# Reading antibody substitutions against translation initiation factor IF-1

Target, IF-1 from Actinomycetota: MSNDDYIKASGTVLQVMGNATFKVEVEGGLEVMAKAAGRMRRGRKIRILPGDKVEVEVSTYDPTKGRIVWRYR

Starting antibody Fv: VH: QVQLQQSGAELAKPGASVNLSCKASGYTFINSFMHWVKQRPGQGLEWIGYIEPVLDHISYNQQFKDKATLTADKSSSTAYMQLSRLTYEDSSVYYCARSDYGSTEDNELKVVWGTGTTVTVSS VL: DVLMTQIPLSLPVSLGDQASISCRSSQNLVDDDGDTHLEWYLQKPGQSPKLLIYKVSNRASGVPDRFSGSGSGTDFTLKISRVEAEDLGVYYCFQNLRRPGTFGSGTKLEIK

Predicted structure:
Amino acid sequence: MSNDDYIKASGTVLQVMGNATFKVEVEGGLEVMAKAAGRMRRGRKIRILPGDKVEVEVSTYDPTKGRIVWRYR
Amino acid sequence: QVQLQQSGAELAKPGASVNLSCKASGYTFINSFMHWVKQRPGQGLEWIGYIEPVLDHISYNQQFKDKATLTADKSSSTAYMQLSRLTYEDSSVYYCARSDYGSTEDNELKVVWGTGTTVTVSS
Amino acid sequence: DVLMTQIPLSLPVSLGDQASISCRSSQNLVDDDGDTHLEWYLQKPGQSPKLLIYKVSNRASGVPDRFSGSGSGTDFTLKISRVEAEDLGVYYCFQNLRRPGTFGSGTKLEIK
């Protein structure tokens, strides 16, 4: 059902789009529209802001889509 | 506009290897997948795999994993496929195709196909 | 592997007819966001394939509005409301959500 493969990349949040969706510039200059993964949204909501460093799993069928799986300090 | 120029026809003997190229022009290699597809004479299309050259990610159809090797050169915007240990069943037209999603705000899919490279394996 | 079954394999038509081509996948093609990933390609005689439809029903740039796609789950349809000579060729459905990417066997649209 879901995509079992993904491309891991580090990135910087450029813009908050709402509904847990973020525009992220990943390494290599690629721009990805990424949604926060479920584990990022459990318990207390984690605020993700422009400039935050994140780990993104980039889709293997649409490289402009991804999900944020980690926020770096 | 994006164009894909594929290398010329190949004539090879069984057991040999050939190298096919696919040069993209009209933009730089970014945020896209370069796919390779096989079409035997008078037959349908078979997906071989893709390469994403910026993130250095490659995926193969298992049927082609020991047959095809995909590489890319970002500086020349060129993707390559090597076919090894050729047999008569490898005689086909091979296409490259680039799938490209414009921007994160414009999710329109654009797919550009190369003109194809004919490989003929003959003794 | 996802099997993509196209019906019919050959579709003879007169110019101006409506044409309908079916594609059935052995697994659903829905991603985690709820989008369904089914593409249609046309390969005209002697040419490379060209994208017609993506995500079931979205026409690619430059594709005439006489082409429409529909479907859900595992059943998909491509319709041509009035067939023109430039529409002749082989139509393929394609998915790449589930690896490996797989094409349907093709439907040849030809003049009867």

The site spans target strand residues I7–A9, K23, V26, E27, L30–M33, K35, V58 and K65, and loop residues D5, Y6, G28 and T60–T64. Numbering is sequential along each chain, not by an antibody scheme. Every structure and binding outcome here is computed, and none is measured.

Each design modifies the running best, initially the starting antibody, and is compared with it.

## Design 1

Q: Light-chain D31, in CDR-L1, has no dependable contacts because the starting antibody has no reliably modelled pose. With D31E, would the predicted complex be more or less stable?

A: Less stable, so it is dropped. Lengthening the acidic side chain leaves the pose uncertain, and no contacts explain the decline.

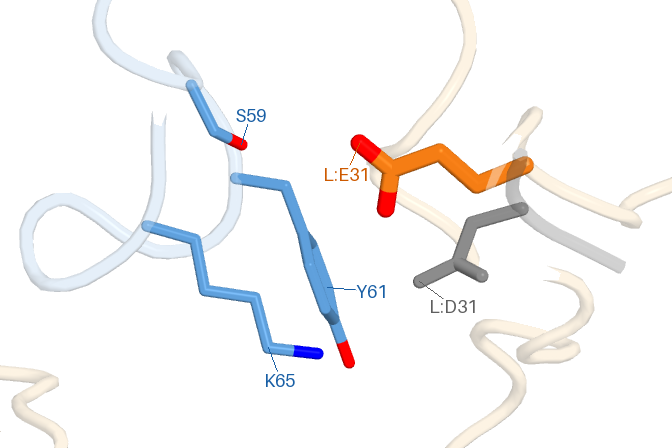
Light-chain D31E near target S59, Y61 and K65, with the old side chain gray, the new one orange and target residues blue. The close-ups each come from a single predicted structure, whose polar contacts are dashed; the text follows the consensus of the predictions, so the two can differ.

## Design 2

Q: Heavy-chain Y50 and H57 (CDR-H2) and light-chain L97 (CDR-L3) have no established partners. Is heavy-chain Y50F/H57S with light-chain L97S expected to increase affinity?

A: No; a decrease is expected. Removing a hydroxyl and shrinking two side chains produces no trustworthy pose, and their effects cannot be separated.

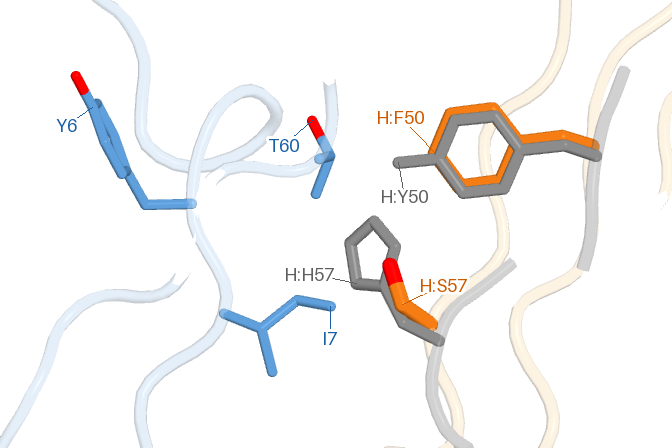
Heavy-chain Y50F/H57S near target Y6, I7 and T60.

## Design 3

Q: Contacts are also unknown for heavy-chain Y101 (CDR-H3) and light-chain D33 and D35 (CDR-L1). With heavy-chain Y101A and light-chain D33G/D35N, is the binder predicted to become less sticky?

A: Yes, less sticky. A ring and two negative charges are gone, but the still uncertain pose cannot show which matters.

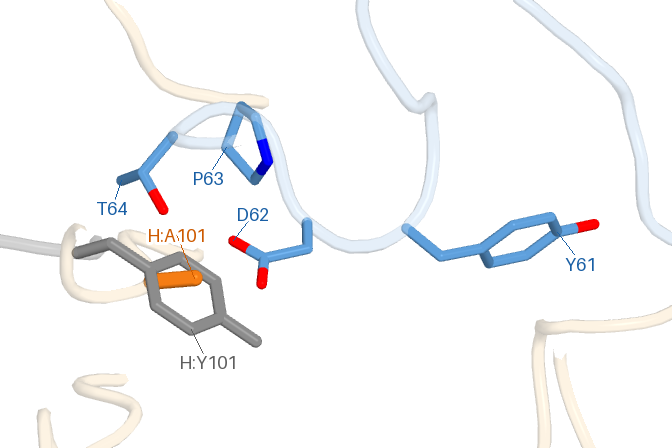
Heavy-chain Y101A near target Y61, D62, P63 and T64.

## Design 4

Q: Heavy-chain F33, in CDR-H1, has no assignable partner. Does F33N make the modelled binder stickier?

A: No, less sticky. Trading the ring for a small amide leaves the placement unresolved and the cause unknown.

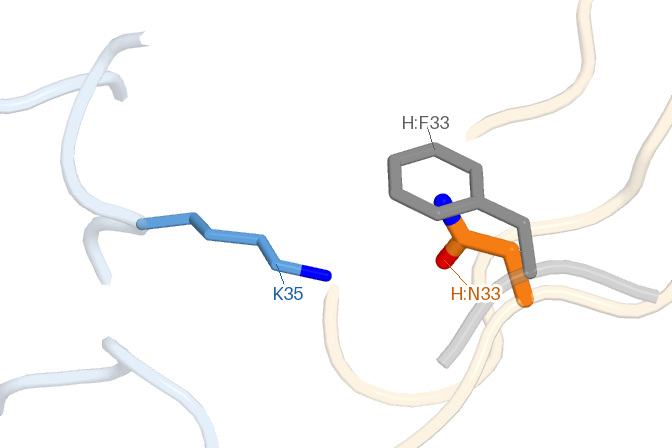
Heavy-chain F33N near target K35, with the old binder laid onto the new pose.

## Design 5

Q: Heavy-chain Y50, in CDR-H2, remains without known contacts. Would Y50E make the computed complex more or less stable?

A: Less stable. An acid in place of the ring yields no credible interface to interpret. The starting antibody remains the running best.

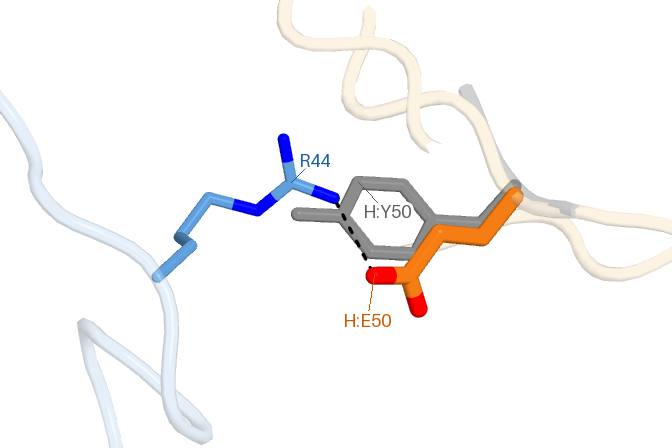
Heavy-chain Y50E near target R44, with the old binder laid onto the new pose.

## Design 6

Q: Light-chain H37, in CDR-L1, has no defined contacts. Is H37Y expected to increase affinity?

A: Yes, an increase is expected, and H37Y is carried forward. A reliable pose emerges, with the tyrosine resting against target Y61 and D62 and hydrogen bonding to target D62 and K65. Its larger ring probably helps seat the antibody on this loop.

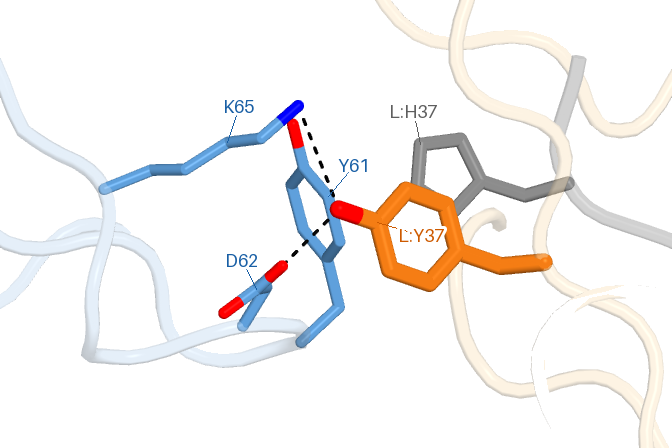
Light-chain H37Y with target Y61, D62 and K65.

## Design 7

Q: Light-chain D35, in CDR-L1, now forms a salt bridge with target K65. With D35Y, is the binder predicted to become less sticky?

A: Yes, far less sticky, so it is dropped. The pose becomes unreliable, plausibly because a bulky, neutral tyrosine cannot supply the charge that pairs with the lysine.

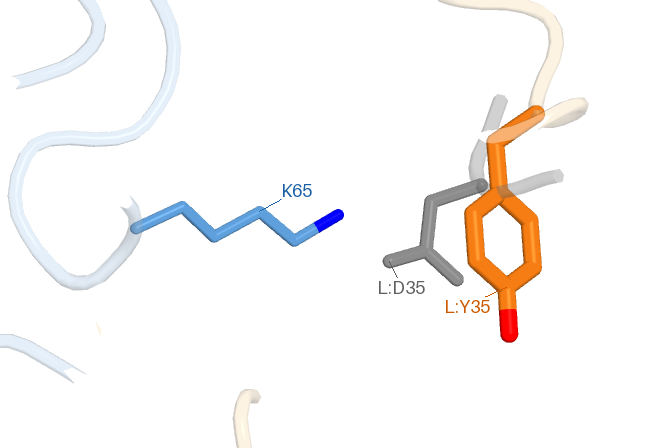
Light-chain D35Y near target K65.

## Design 8

Q: Heavy-chain L55, in CDR-H2, lies against target I7 and E27. Does L55Y make the modelled binder stickier?

A: No, far less sticky, and leucine stays. The variant has no dependable pose. The larger ring may fit poorly among its present neighbours.

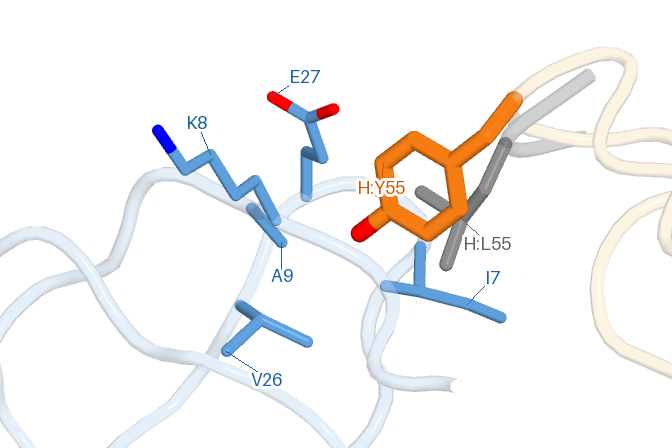
Heavy-chain L55Y, laid onto the earlier pose, near target I7, A9, V26 and E27.

## Design 9

Q: Light-chain R99, in CDR-L3, touches target D5, forms a salt bridge with it and hydrogen bonds to target T60. Would R99K make the predicted complex more or less stable?

A: More stable, and R99K joins the running best. Lysine keeps a hydrogen bond to target T60 but leaves D5, and light-chain K55 loses its salt bridge to target D62. These contacts do not explain the gain.

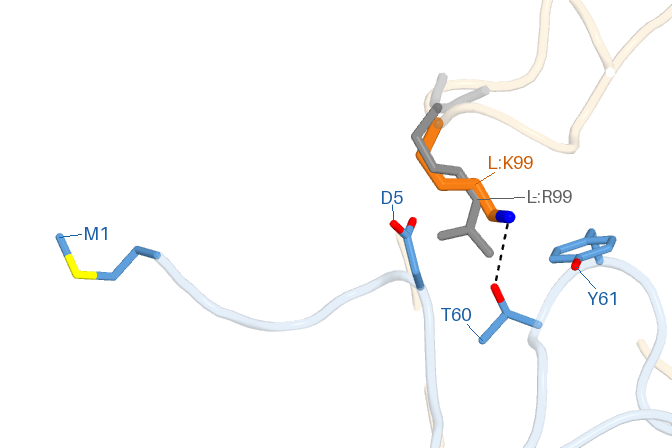
Light-chain R99K with target M1, D5, T60 and Y61.

## Design 10

Q: In this background, heavy-chain L55 touches target L30 as well as I7 and E27. Is L55Y expected to increase affinity?

A: No; a large decrease is expected, and it is dropped. The pose again dissolves into uncertainty, suggesting that light-chain R99K does nothing to accommodate this ring.

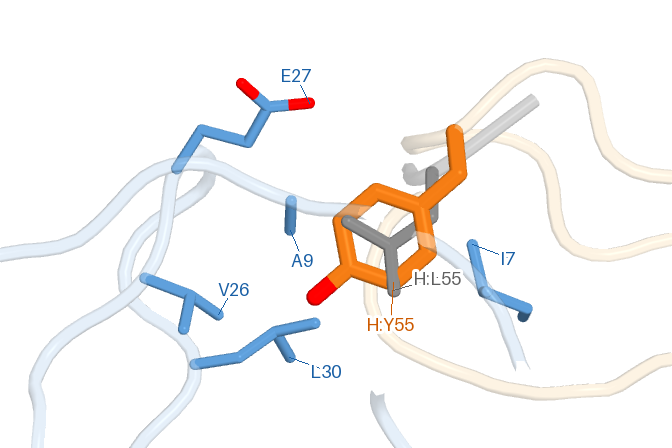
Heavy-chain L55Y, laid onto the earlier pose, near target I7, A9, V26, E27 and L30.

## Design 11

Q: In CDR-H1, heavy-chain I30 touches target L30, and heavy-chain F33 meets target I7, T60 and P63. Heavy-chain T104, in CDR-H3, lies along target E31, V32 and M33. With I30F/F33R/T104D, is the binder predicted to become less sticky?

A: Yes, far less sticky, with no reliable pose, so all are dropped. Arginine may suit the largely nonpolar patch poorly, and aspartate may repel target E31, but no substitution is tested alone.

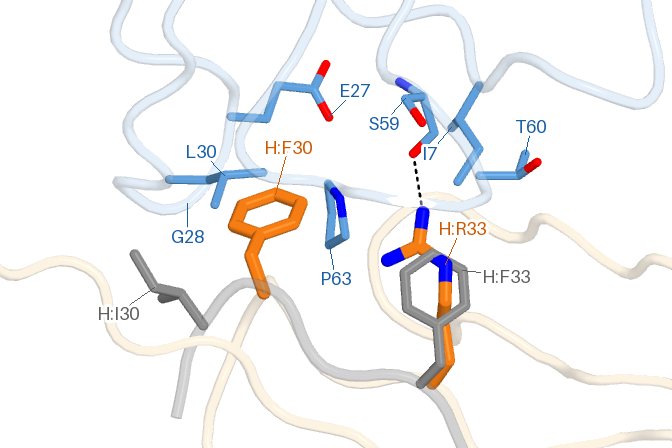
Heavy-chain I30F/F33R near target I7, L30, T60 and P63.

## Design 12

Q: Heavy-chain Y101 covers target D62 and P63 and hydrogen bonds to the target Y61 backbone, while light-chain D35 pairs with target K65. Does heavy-chain Y101E with light-chain D35G make the modelled binder stickier?

A: No, far less sticky, and neither is kept. The pose is no longer credible. Glutamate would put like charge near target D62, and glycine cannot form the salt bridge; either could contribute.

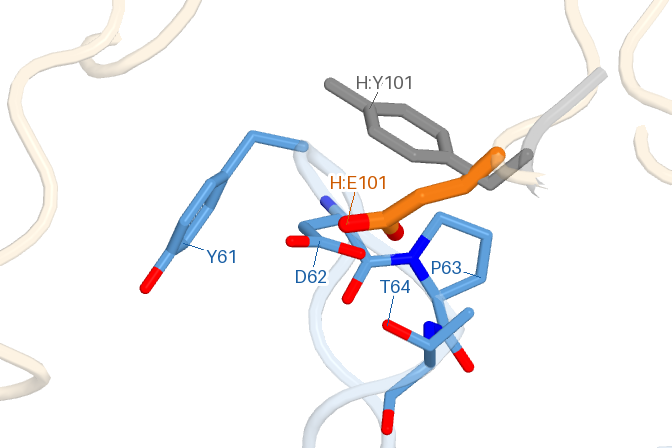
Heavy-chain Y101E, laid onto the earlier pose, near target Y61, D62, P63 and T64.

## Design 13

Q: Heavy-chain Y50 touches target T60, light-chain L97 touches target Y61, and light-chain Y37 engages target Y61, D62 and K65. Would heavy-chain Y50D with light-chain Y37F/L97F make the computed complex more or less stable?

A: Far less stable, so the running best stands. No reliable pose remains. All three alter contacts around one target loop, and the blame cannot be divided.

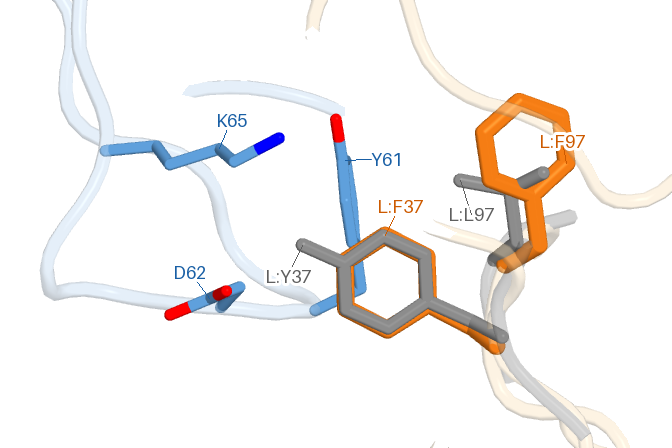
Light-chain Y37F/L97F, laid onto the earlier pose, near target Y61, D62 and K65.

## Design 14

Q: In CDR-H2, heavy-chain E52 has no persistent contact, L55 touches target I7, E27 and L30, and heavy-chain H57 touches target I7. Is heavy-chain E52F/L55Y/H57F expected to increase affinity?

A: Yes, a large increase is expected, and all three are carried forward. Heavy-chain F52 meets target I7, L30 and P63. Heavy-chain Y55 adds target A9 and V26 to leucine's contacts, and heavy-chain F57 spans target D5, I7 and T60.

Nearby, heavy-chain N31 and Y50 gain hydrogen bonds to the backbones of target G28 and T60, respectively, and heavy-chain V54 reaches target E27. Heavy-chain I30 leaves target L30, and heavy-chain F33 leaves target I7 and T60.

The three rings probably cover this hydrophobic patch together. Since L55Y alone twice lowers predicted binding, its fit appears to depend on one or both new neighbours.

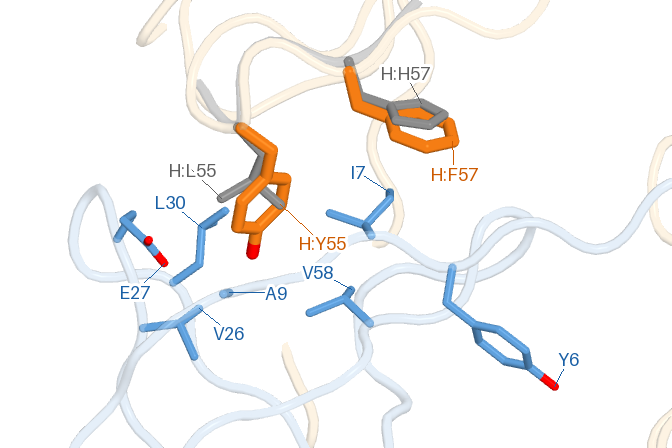
Heavy-chain L55Y/H57F with target I7, A9, V26, E27 and L30.

## Design 15

Q: Heavy-chain F33 now touches only target P63, and heavy-chain T104 still lies along target E31, V32 and M33. With F33Q/T104P, is the binder predicted to become less sticky?

A: No, it becomes stickier, and both are kept. Glutamine hydrogen bonds to the target T60 backbone, while proline retains threonine's contacts and adds target T64. Heavy-chain Y101 and light-chain K99 lose their hydrogen bonds to target Y61 and T60, respectively.

With heavy-chain F52 covering target I7 and P63, the ring at 33 may be dispensable, and proline may stiffen CDR-H3. Neither can be credited separately.

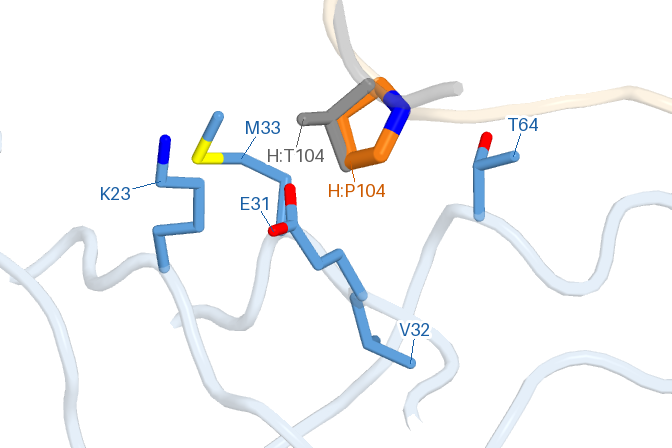
Heavy-chain T104P with target K23, E31, V32, M33 and T64.

## Design 16

Q: Light-chain Y37 rests on target Y61 and D62 and hydrogen bonds to target D62 and K65. Does Y37F make the modelled binder stickier?

A: No, about equally sticky, so tyrosine stays. Phenylalanine keeps the packing without the hydrogen bonds, and light-chain K55 regains its salt bridge to target D62. The ring seems to matter more than the hydroxyl here, though that bridge may compensate.

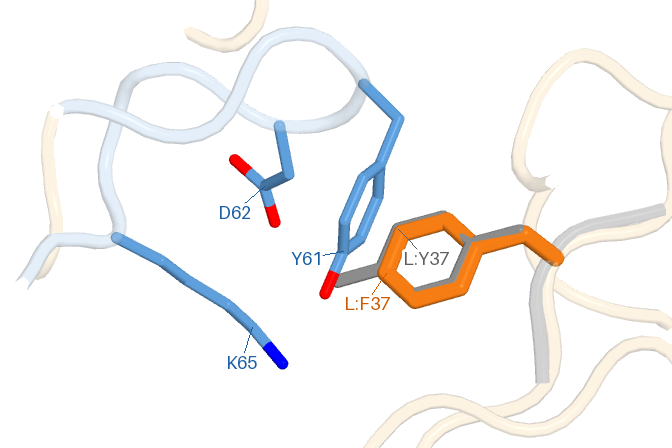
Light-chain Y37F with target Y61, D62 and K65.

## Design 17

Q: Heavy-chain E105, in CDR-H3, forms a salt bridge with target K23 but sits near the like charge of target E31. Would E105Q make the predicted complex more or less stable?

A: About equally stable, so glutamate stays. Glutamine only grazes target K23, E31 and M33, and heavy-chain F52 loses contact with target I7. Removing both an attraction and a repulsion may roughly cancel out.

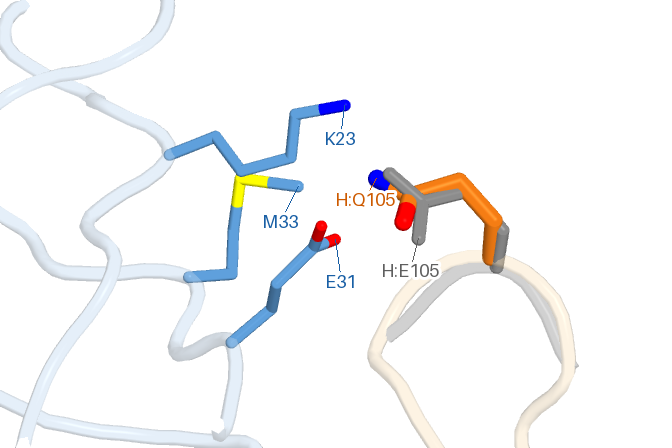
Heavy-chain E105Q with target K23, E31 and M33.

## What the target wants from a binder

The overall best is design 15, with heavy-chain F33Q/E52F/L55Y/H57F/T104P and light-chain H37Y/R99K. It has a confidently modelled interface and far better predicted binding than the start.

Its sequence: VH: QVQLQQSGAELAKPGASVNLSCKASGYTFINSQMHWVKQRPGQGLEWIGYIFPVYDFISYNQQFKDKATLTADKSSSTAYMQLSRLTYEDSSVYYCARSDYGSPEDNELKVVWGTGTTVTVSS VL: DVLMTQIPLSLPVSLGDQASISCRSSQNLVDDDGDTYLEWYLQKPGQSPKLLIYKVSNRASGVPDRFSGSGSGTDFTLKISRVEAEDLGVYYCFQNLRKPGTFGSGTKLEIK

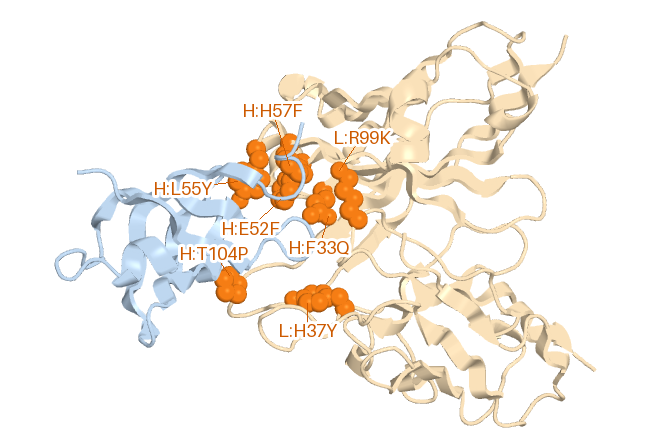
The final complex, with the target pale blue, the binder pale orange and side chains that differ from the start as orange spheres.

The predictions favor aromatic rings at heavy-chain 52, 55 and 57, introduced together over target I7, A9, V26, L30 and P63. At the target's T60–K65 stretch, they favor a tyrosine or phenylalanine at light-chain 37, with heavy-chain Y101 and light-chain L97 supplying further packing. Light-chain aspartates 31, 33 and 35 all pair with target K65, and light-chain D33 also reaches target K35.

Heavy-chain Q33 and P104 are favored as a pair, offering a backbone hydrogen bond at target T60 and compact packing along target E31–M33. Lysine is preferred to arginine at light-chain 99 for unclear reasons, while heavy-chain 105 accepts glutamate or glutamine.

The predictions argue against heavy-chain L55Y on its own and against giving up light-chain D35. More tentatively, since the evidence comes from combined substitutions, they disfavor new acids facing target E31 or D62.